# Mutating an antibody Fv against a Cellulomonas CUE domain-containing protein

Target, the CUE domain-containing protein from Cellulomonas: MPIEDEDKAIAEVVDRVTEKFPDVEPAVVRETVDAKLDGFDGAVVRDFVPVLVEHEAADELRGVEADDA

Starting Fv, with heavy (HC) and light (LC) chains each numbered sequentially: VH: QVQLVQSGAEVKKPGASVKVSCKASGYTFTNYYMHWVRQAPGQGLEWMGRINISLNVIKYAPRLQDRVTMTRDTSTSTVYMELSSLRSEDTAVYYCARPAIPHPLSPAVWGQGTTVTVSS VL: DVVMTQSPLSLPVTLGQPASISCKSSQSLLHSNGDTYLNWFQQRPGQSPRRLIYKASNRSSGVPDRFSGSGSGTDFTLKISRVEAEDVGVYYCMQHLQDPYTFGQGTRLEIK

Co-folded model of the target and the binder:
């Protein structure tokens, strides 16, 4: 995947995750996606990185959205 | 009940470092950001930074980024703020603060404050 | 950085009378999601800050209804409909639309 195409795909991930978690501040979504993307630095095969980042970001946000009393 | 209990007052000389702790209880520690905010005597509030406890991702205020380090220990539910190369203008009360709920980032629940005095 | 400017910096008020505090930001605090990222805090003498208002107009839990927030964009107001003795303290606005978070200089409210 060309680097421009990955950057565009990650921007679309941020958009989709933001829509999926409308109660989460946009800055939190962006920070979460960026952190998960950083976990793939140095990966040789990058074709599925945007899909994996989306799943990991969504899993992270579901884990921290619990209401505490 | 939610509590943020900070370490005790510190007196330091210029050039030293200080490490303030903030122990959290009464909630799921890893679900929330923690902020640090300081207040010099007779002055207003200054945001120092925040840490995402789950991701261990930290954002520092640019004015302080070269001298401040924030860490956390999930086994003790404790956040630390360390400020190095202390100057007299670092004399302040240092607060940790948590958002009310996970999604808004704004500070809502505050620790009792830790007074740090820097004097020669 | 977003500059937050409060006025007045000192506000003497007679008990039972209204009070109004202004906060202006150097740029809009309205996010494209429709939320406005402005908070108001109260700090009573010798105490930690307490959040009064979030998202410009929402009262935090436990805050009396005599406190109200209004405004949008760059101009915000905290109002106290009838000042009580317990309201003495310093009031701060804060933006968290972008890093670093920034506070106004504070408005010291006193009973005259």
């Amino acid at each position: 995947m060309p680097i421009e195409d990955e950057d565009k795909a990650i921007a679309e991930v941020v958009d989709r995750v933001t829509e999926k978690f409308p109660d989460v501040e946009p800055a939190v979504v962006r920070e979460t996606v960026d952190a998960k993307l950083d976990g793939f630095d140095g990966a040789v095969v990058r074709d599925f990185v945007p899909v994996l980042v989306e799943h990991e970001a969504a899993d992270e946000l579901r884990g921290v959205e619990a209401d505490d009393a | 009940q939610v509590q943020l209990v900070q370490s005790g007052a510190e007196v330091k000389k210029p050039g030293a470092s200080v490490k303030v702790s903030c122990k959290a209880s009464g909630y799921t520690f890893t679900n929330y950001y923690m902020h640090w905010v300081r207040q010099a005597p007779g002055q207003g509030l200054e945001w120092m930074g925040r840490i995402n406890i789950s991701l261990n991702v930290i954002k520092y205020a640019p004015r302080l980024q070269d001298r401040v380090t924030m860490t956390r220990d999930t086994s003790t539910s404790t956040v630390y703020m360390e400020l190095s190369s202390l100057r007299s203008e670092d004399t302040a009360v240092y607060y940790c603060a948590r958002p009310a709920i996970p999604h808004p980032l704004s500070p809502a629940v505050w620790g009792q404050g830790t007074t740090v005095t820097v004097s020669s | 950085d977003v500059v937050m400017t409060q006025s007045p910096l000192s506000l003497p008020v007679t008990l039972g009378q209204p009070a109004s505090i202004s906060c202006k930001s150097s740029q809009s605090l309205l996010h494209s999601n429709g939320d406005t990222y402005l908070n108001w805090f109260q700090q009573r003498p010798g105490q930690s800050p307490r959040r009064l208002i979030y998202k410009a107009s929402n009262r935090s839990s436990g805050v009396p209804d005599r406190f109200s927030g209004s405004g949008s964009g760059t101009d915000f107001t905290l109002k106290i409909s009838r000042v009580e003795a317990e309201d003495v303290g310093v009031y701060y606005c804060m933006q968290h639309l972008q890093d670093p978070y920034t506070f106004g200089q504070g408005t010291r409210l006193e009973i005259k």

All structures and binding effects here are computed rather than measured, and may be mistaken.

## Trial 1: HC Leu55Val

Q: What happens when this CDR-H2 leucine is shortened to valine?

A: The modelled interaction gets much weaker, so the starting Fv remains the working design. HC Leu55 rests against the target's helical residues Thr32, Ala35 and Glu60, while the variant cannot be placed reliably. Valine is also hydrophobic, but probably lacks the reach and shape to span this patch.

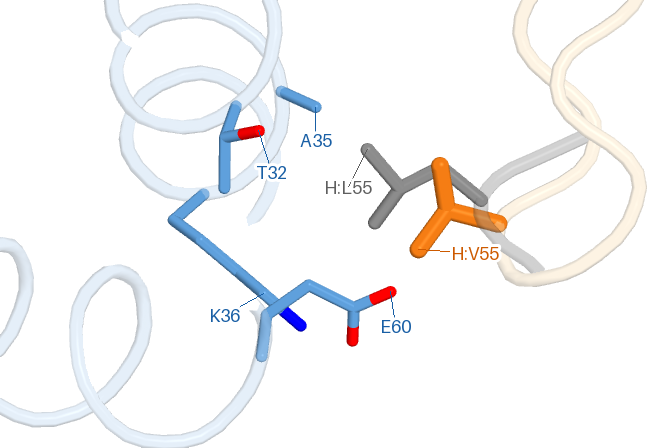
HC Leu55Val overlaid on the earlier pose, with the old side chain gray, the new one orange, and target Thr32, Ala35, Lys36 and Glu60 blue. Dashes in these pictures mark polar contacts in a single prediction; the discussion ignores those that don't recur across predictions.

## Trial 2: HC His103Asp

Q: How does aspartate compare with histidine at this CDR-H3 position?

A: It makes the modelled interaction far weaker and is dropped. HC His103 lies against target Asp23 and Val24, and no dependable binding pose emerges after the mutation. A carboxylate would plausibly be repelled by this target loop, which carries both Asp23 and Glu25.

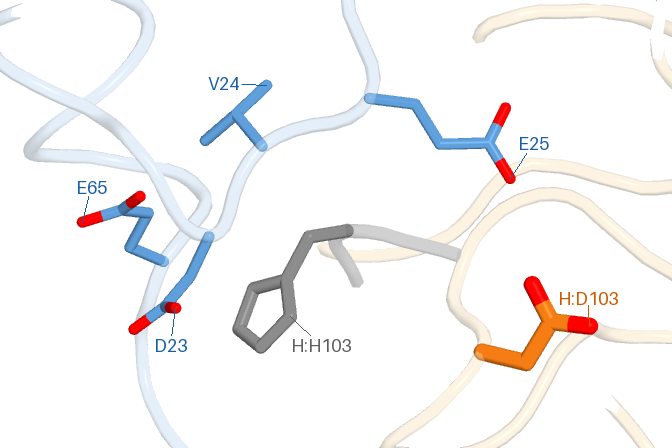
HC His103Asp overlaid on the earlier pose, with target Asp23, Val24, Glu25 and Glu65.

## Trial 3: HC Leu105His

Q: What does exchanging this CDR-H3 leucine for histidine do?

A: The modelled interaction weakens sharply, and leucine stays. HC Leu105 contacts target Glu25 and Val28 and makes a backbone hydrogen bond to Glu25. The variant's placement is uncertain, but a polar ring likely covers the target valine less well and may shift the bonded backbone.

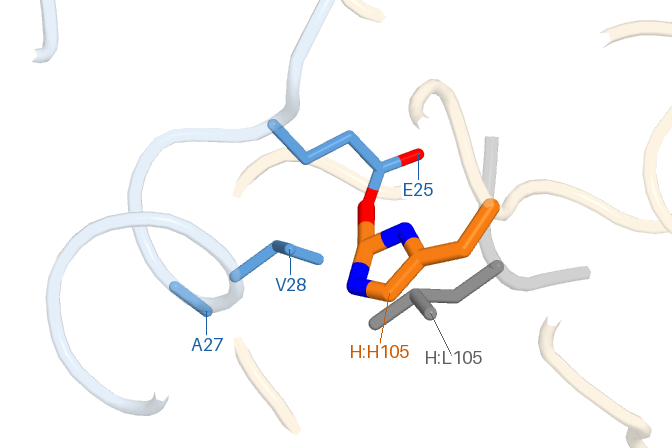
HC Leu105His with target Glu25, Ala27 and Val28.

## Trial 4: HC Asn31Pro and LC Tyr37Lys

Q: What follows from putting proline in CDR-H1 and lysine in CDR-L1?

A: Together they leave the modelled interaction much weaker, and neither is kept. Beforehand, HC Asn31 touches target Val64 and LC Tyr37 leans on target Glu25; afterwards there is no trustworthy pose. Proline may distort its loop, and lysine lacks tyrosine's flat surface, but their effects cannot be separated.

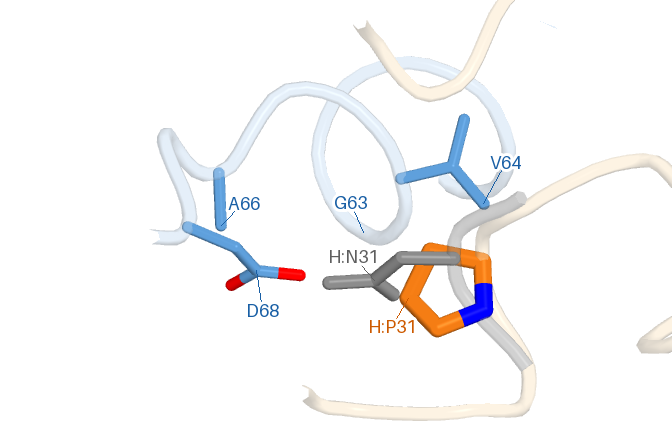
HC Asn31Pro overlaid on the earlier pose, with target Gly63, Val64, Ala66 and Asp68.

## Trial 5: LC Ser60Asp

Q: What is the effect of adding a negative charge in CDR-L2?

A: The modelled interaction gets stronger, and LC Ser60Asp enters the working design. Neither serine nor aspartate touches the target consistently, so the contacts do not explain the gain.

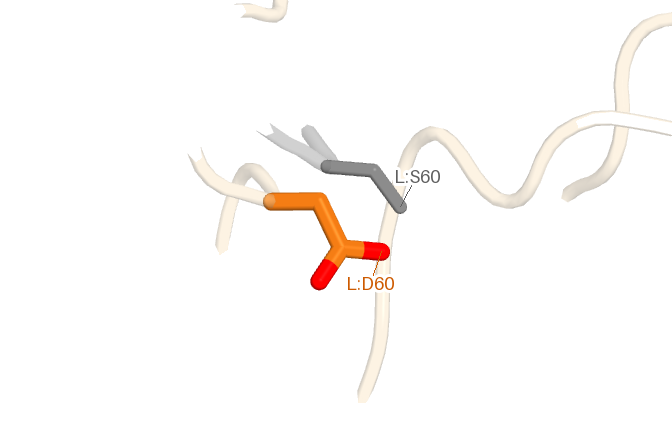
LC Ser60Asp, with no target residue near enough to draw.

## Trial 6: HC Val57Arg

Q: How does the design respond to arginine in place of this CDR-H2 valine?

A: Its modelled interaction becomes far weaker, so valine is retained. In the working design, HC Val57 only grazes target Glu31 and Ala35; the variant has no clear placement. Although the nearby helix is acidic, arginine may be too bulky to fit beside it.

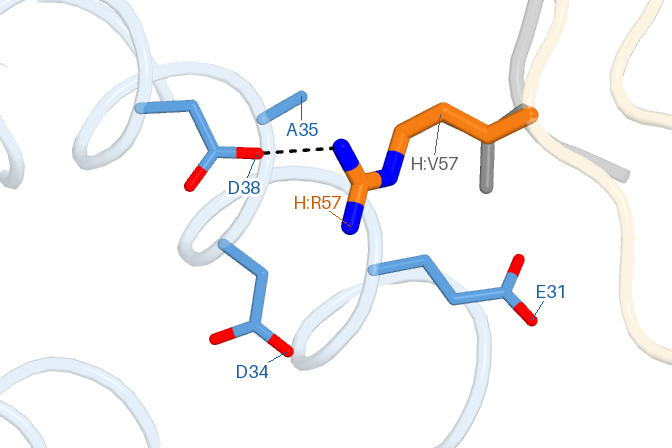
HC Val57Arg with target Glu31, Asp34, Ala35 and Asp38.

## Trial 7: HC Leu55Arg

Q: What if HC Leu55 becomes long and positively charged?

A: A much weaker modelled interaction results, and the mutation is discarded. Leucine's fit against target Thr32, Ala35 and Glu60 gives way to an unresolved pose. Arginine could in principle pair with the glutamate, but this result and the valine one suggest that the patch prefers a nonpolar group of leucine's shape.

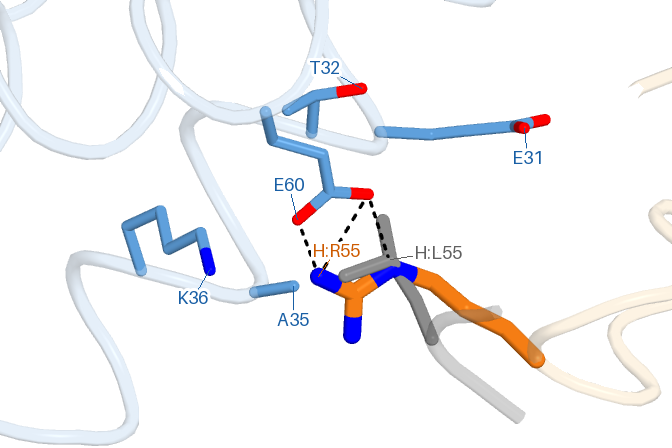
HC Leu55Arg with target Glu31, Thr32, Ala35, Lys36 and Glu60.

## Trial 8: HC Tyr33Arg

Q: How does arginine fare in place of this CDR-H1 tyrosine?

A: The modelled interaction is greatly weakened, and tyrosine stays. HC Tyr33 covers target Val28 and hydrogen-bonds to target Glu31, whereas the variant finds no convincing pose. Arginine can also bond to glutamate, but presumably cannot reproduce the ring's packing and precisely held hydroxyl.

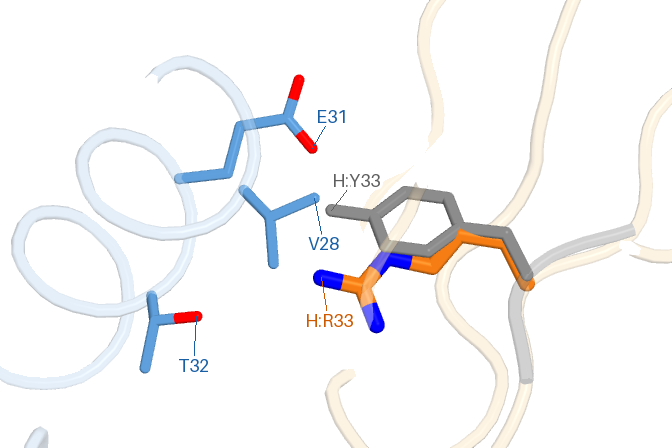
HC Tyr33Arg overlaid on the earlier pose, with target Val28, Glu31 and Thr32.

## Trial 9: HC Tyr27Thr

Q: What comes of trading this CDR-H1 aromatic for a small polar residue?

A: The modelled interaction gets weaker, leaving the working design unchanged. HC Tyr27 brushes target Asp67, while threonine makes no lasting contact. Elsewhere, HC Thr30 gains a hydrogen bond to target Asp67, HC Arg98 a salt bridge to target Asp68, and HC Tyr32 a contact with target Val64. However, HC Asn31 and HC Pro102 both lose that valine. The replaced tyrosine may help shape the loop, and new polar bonds need not repay a rearrangement.

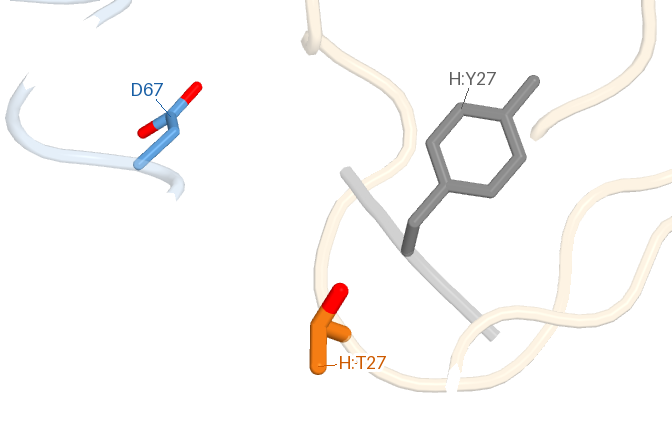
HC Tyr27Thr with target Asp67.

## Trial 10: HC Leu55Tyr and LC His31Met

Q: What do a CDR-H2 tyrosine and a CDR-L1 methionine do together?

A: They weaken the modelled interaction severely, and both are set aside. HC Leu55 normally meets target Thr32, Ala35 and Glu60, and LC His31 sits on target Pro26. The variant's contacts cannot be assigned with confidence. A poorly fitting tyrosine would agree with the other HC Leu55 trials, though methionine could also be responsible.

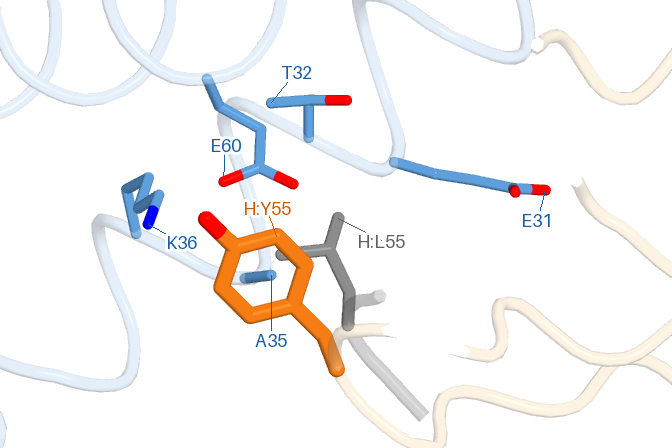
HC Leu55Tyr overlaid on the earlier pose, with target Glu31, Thr32, Ala35, Lys36 and Glu60.

## Trial 11: LC Tyr101His

Q: What changes when this CDR-L3 tyrosine becomes histidine?

A: Histidine strengthens the modelled interaction and joins LC Ser60Asp in the working design. Target Glu25 is nearby, but neither ring holds a persistent target contact, so the cause is unclear.

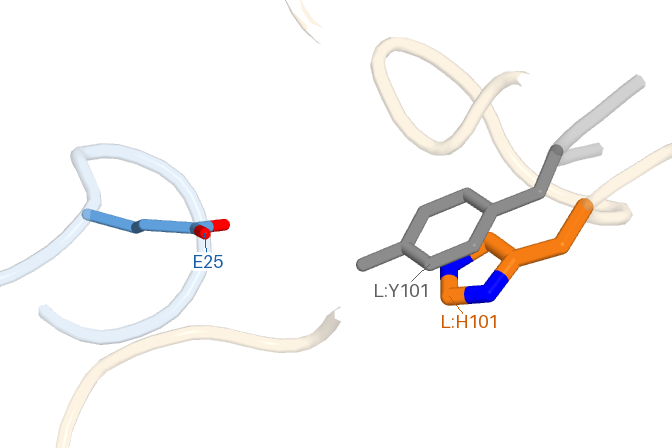
LC Tyr101His with target Glu25.

## Trial 12: HC Tyr32Ile

Q: How does isoleucine compare with tyrosine at this CDR-H1 position?

A: With isoleucine the modelled interaction is weaker, so it is not adopted. Both residues only skim target Asp67. HC Asn31 picks up target Gly63 and HC Pro102 picks up target Asp23, but HC His103 loses target Val24. The cost may therefore be indirect, arising from shifts in the loops.

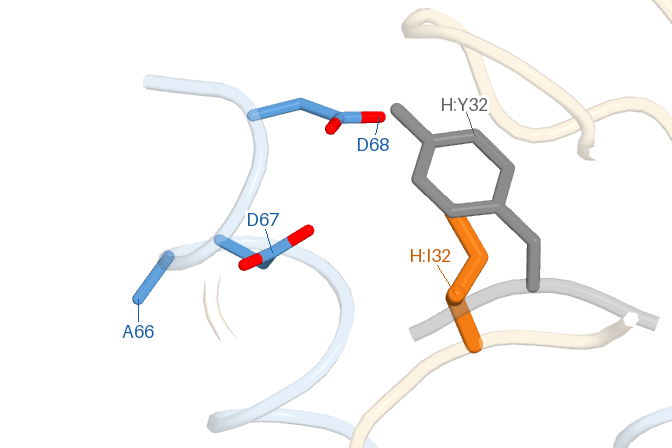
HC Tyr32Ile with target Ala66, Asp67 and Asp68.

## Trial 13: LC His96Asp

Q: What happens when aspartate replaces this CDR-L3 histidine?

A: The modelled interaction gets far weaker, and histidine remains. LC His96 lightly touches target Glu25, and aspartate puts a negative charge close to that same carboxylate. Repulsion is the likely cause, suggesting that even a light contact can restrict the choice of charge.

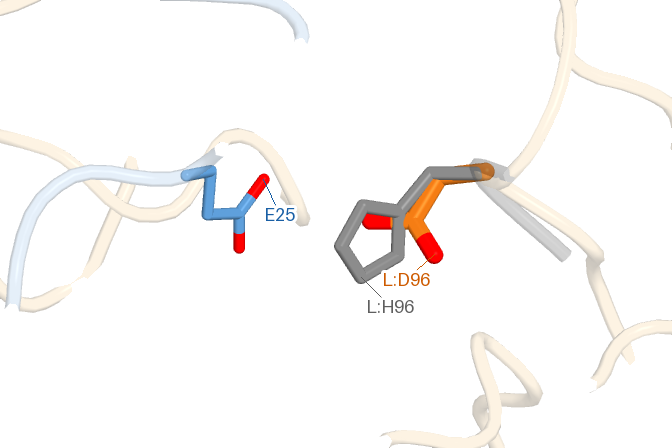
LC His96Asp with target Glu25.

## Trial 14: HC Leu105Asn and LC Tyr37Arg

Q: What results from placing asparagine and arginine around target Glu25?

A: The pair gives a much weaker modelled interaction and is not carried forward. Both original residues press against target Glu25, with HC Leu105 adding its backbone hydrogen bond and covering target Val28. The variant yields no reliable pose. Lost nonpolar packing may outweigh any charge attraction, although neither mutation is tested alone.

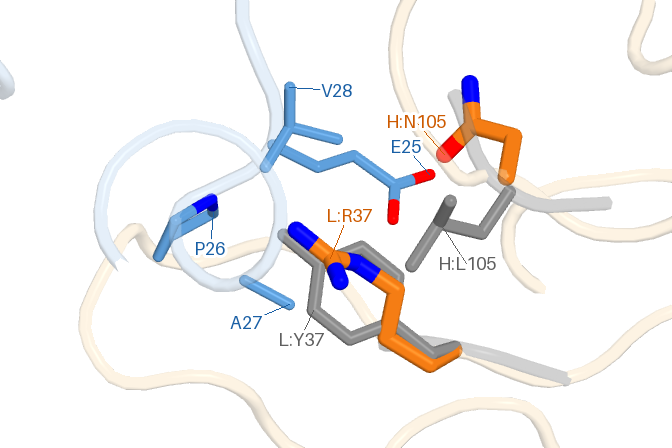
HC Leu105Asn and LC Tyr37Arg overlaid on the earlier pose, with target Glu25, Pro26, Ala27 and Val28.

## Trial 15: HC Thr28Leu and HC Pro104Ala

Q: What do a CDR-H1 leucine and a CDR-H3 alanine do together?

A: The modelled interaction grows stronger, and the working design takes both. HC Thr28Leu trades a hydrogen bond to target Asp67 for packing against target Val64 and Glu65, while HC Pro104Ala loosens a contact with target Glu25. Hydrogen bonds appear from HC Asn52 to target Glu31 and from HC His103 to the backbone of target Leu61. Meanwhile, HC Arg50 loses its salt bridge to target Glu31, and LC Tyr37 leaves target Glu25. Added nonpolar contact or a more flexible CDR-H3 could explain the gain, but neither mutation can be credited alone.

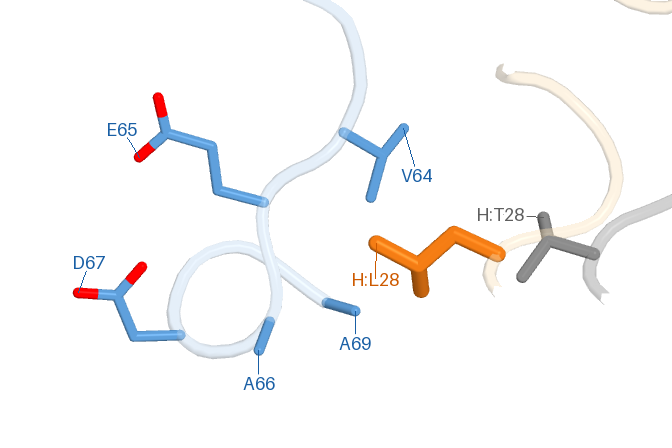
HC Thr28Leu with target Val64, Glu65, Ala66, Asp67 and Ala69.

## HC Thr28Leu, HC Pro104Ala, LC Ser60Asp and LC Tyr101His together

The best design carries these four mutations, and its modelled interaction is far stronger than the starting Fv's. Its interface is predicted with moderate confidence.

Final sequence: VH: QVQLVQSGAEVKKPGASVKVSCKASGYLFTNYYMHWVRQAPGQGLEWMGRINISLNVIKYAPRLQDRVTMTRDTSTSTVYMELSSLRSEDTAVYYCARPAIPHALSPAVWGQGTTVTVSS VL: DVVMTQSPLSLPVTLGQPASISCKSSQSLLHSNGDTYLNWFQQRPGQSPRRLIYKASNRDSGVPDRFSGSGSGTDFTLKISRVEAEDVGVYYCMQHLQDPHTFGQGTRLEIK

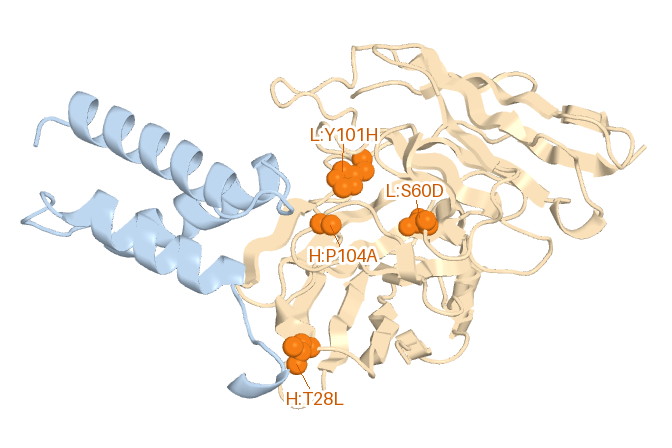
The final complex, with the target pale blue, the binder pale orange and the mutated side chains as orange spheres.

## What the target wants from a binder

The predictions favor well-fitted nonpolar side chains on this acidic target: leucine at HC 55 against target Thr32, Ala35 and Glu60, and leucine at HC 105 against target Glu25 and Val28. HC Val57 adds a compact contact with target Glu31, and HC Leu28, tested only in a pair, reaches target Val64 and Glu65.

Rings and neutral hydrogen bonders supply the rest. HC Tyr33 covers target Val28 and, like HC Asn52, bonds to target Glu31. HC His103 nestles among target Val24, Val28 and Leu61, while LC His31 and LC Tyr37 meet target Pro26. Hydrogen bonds also link HC Ser54 to target Glu60, LC His96 to target Glu25, and HC Asn31 to the backbone of target Val64.

The predictions disfavor aspartate near target Asp23 and Glu25, arginine in place of packing residues, and trimming the peripheral HC Tyr27 and HC Tyr32. They also favor LC Asp60 and LC His101, so positions without direct contacts are worth exploring.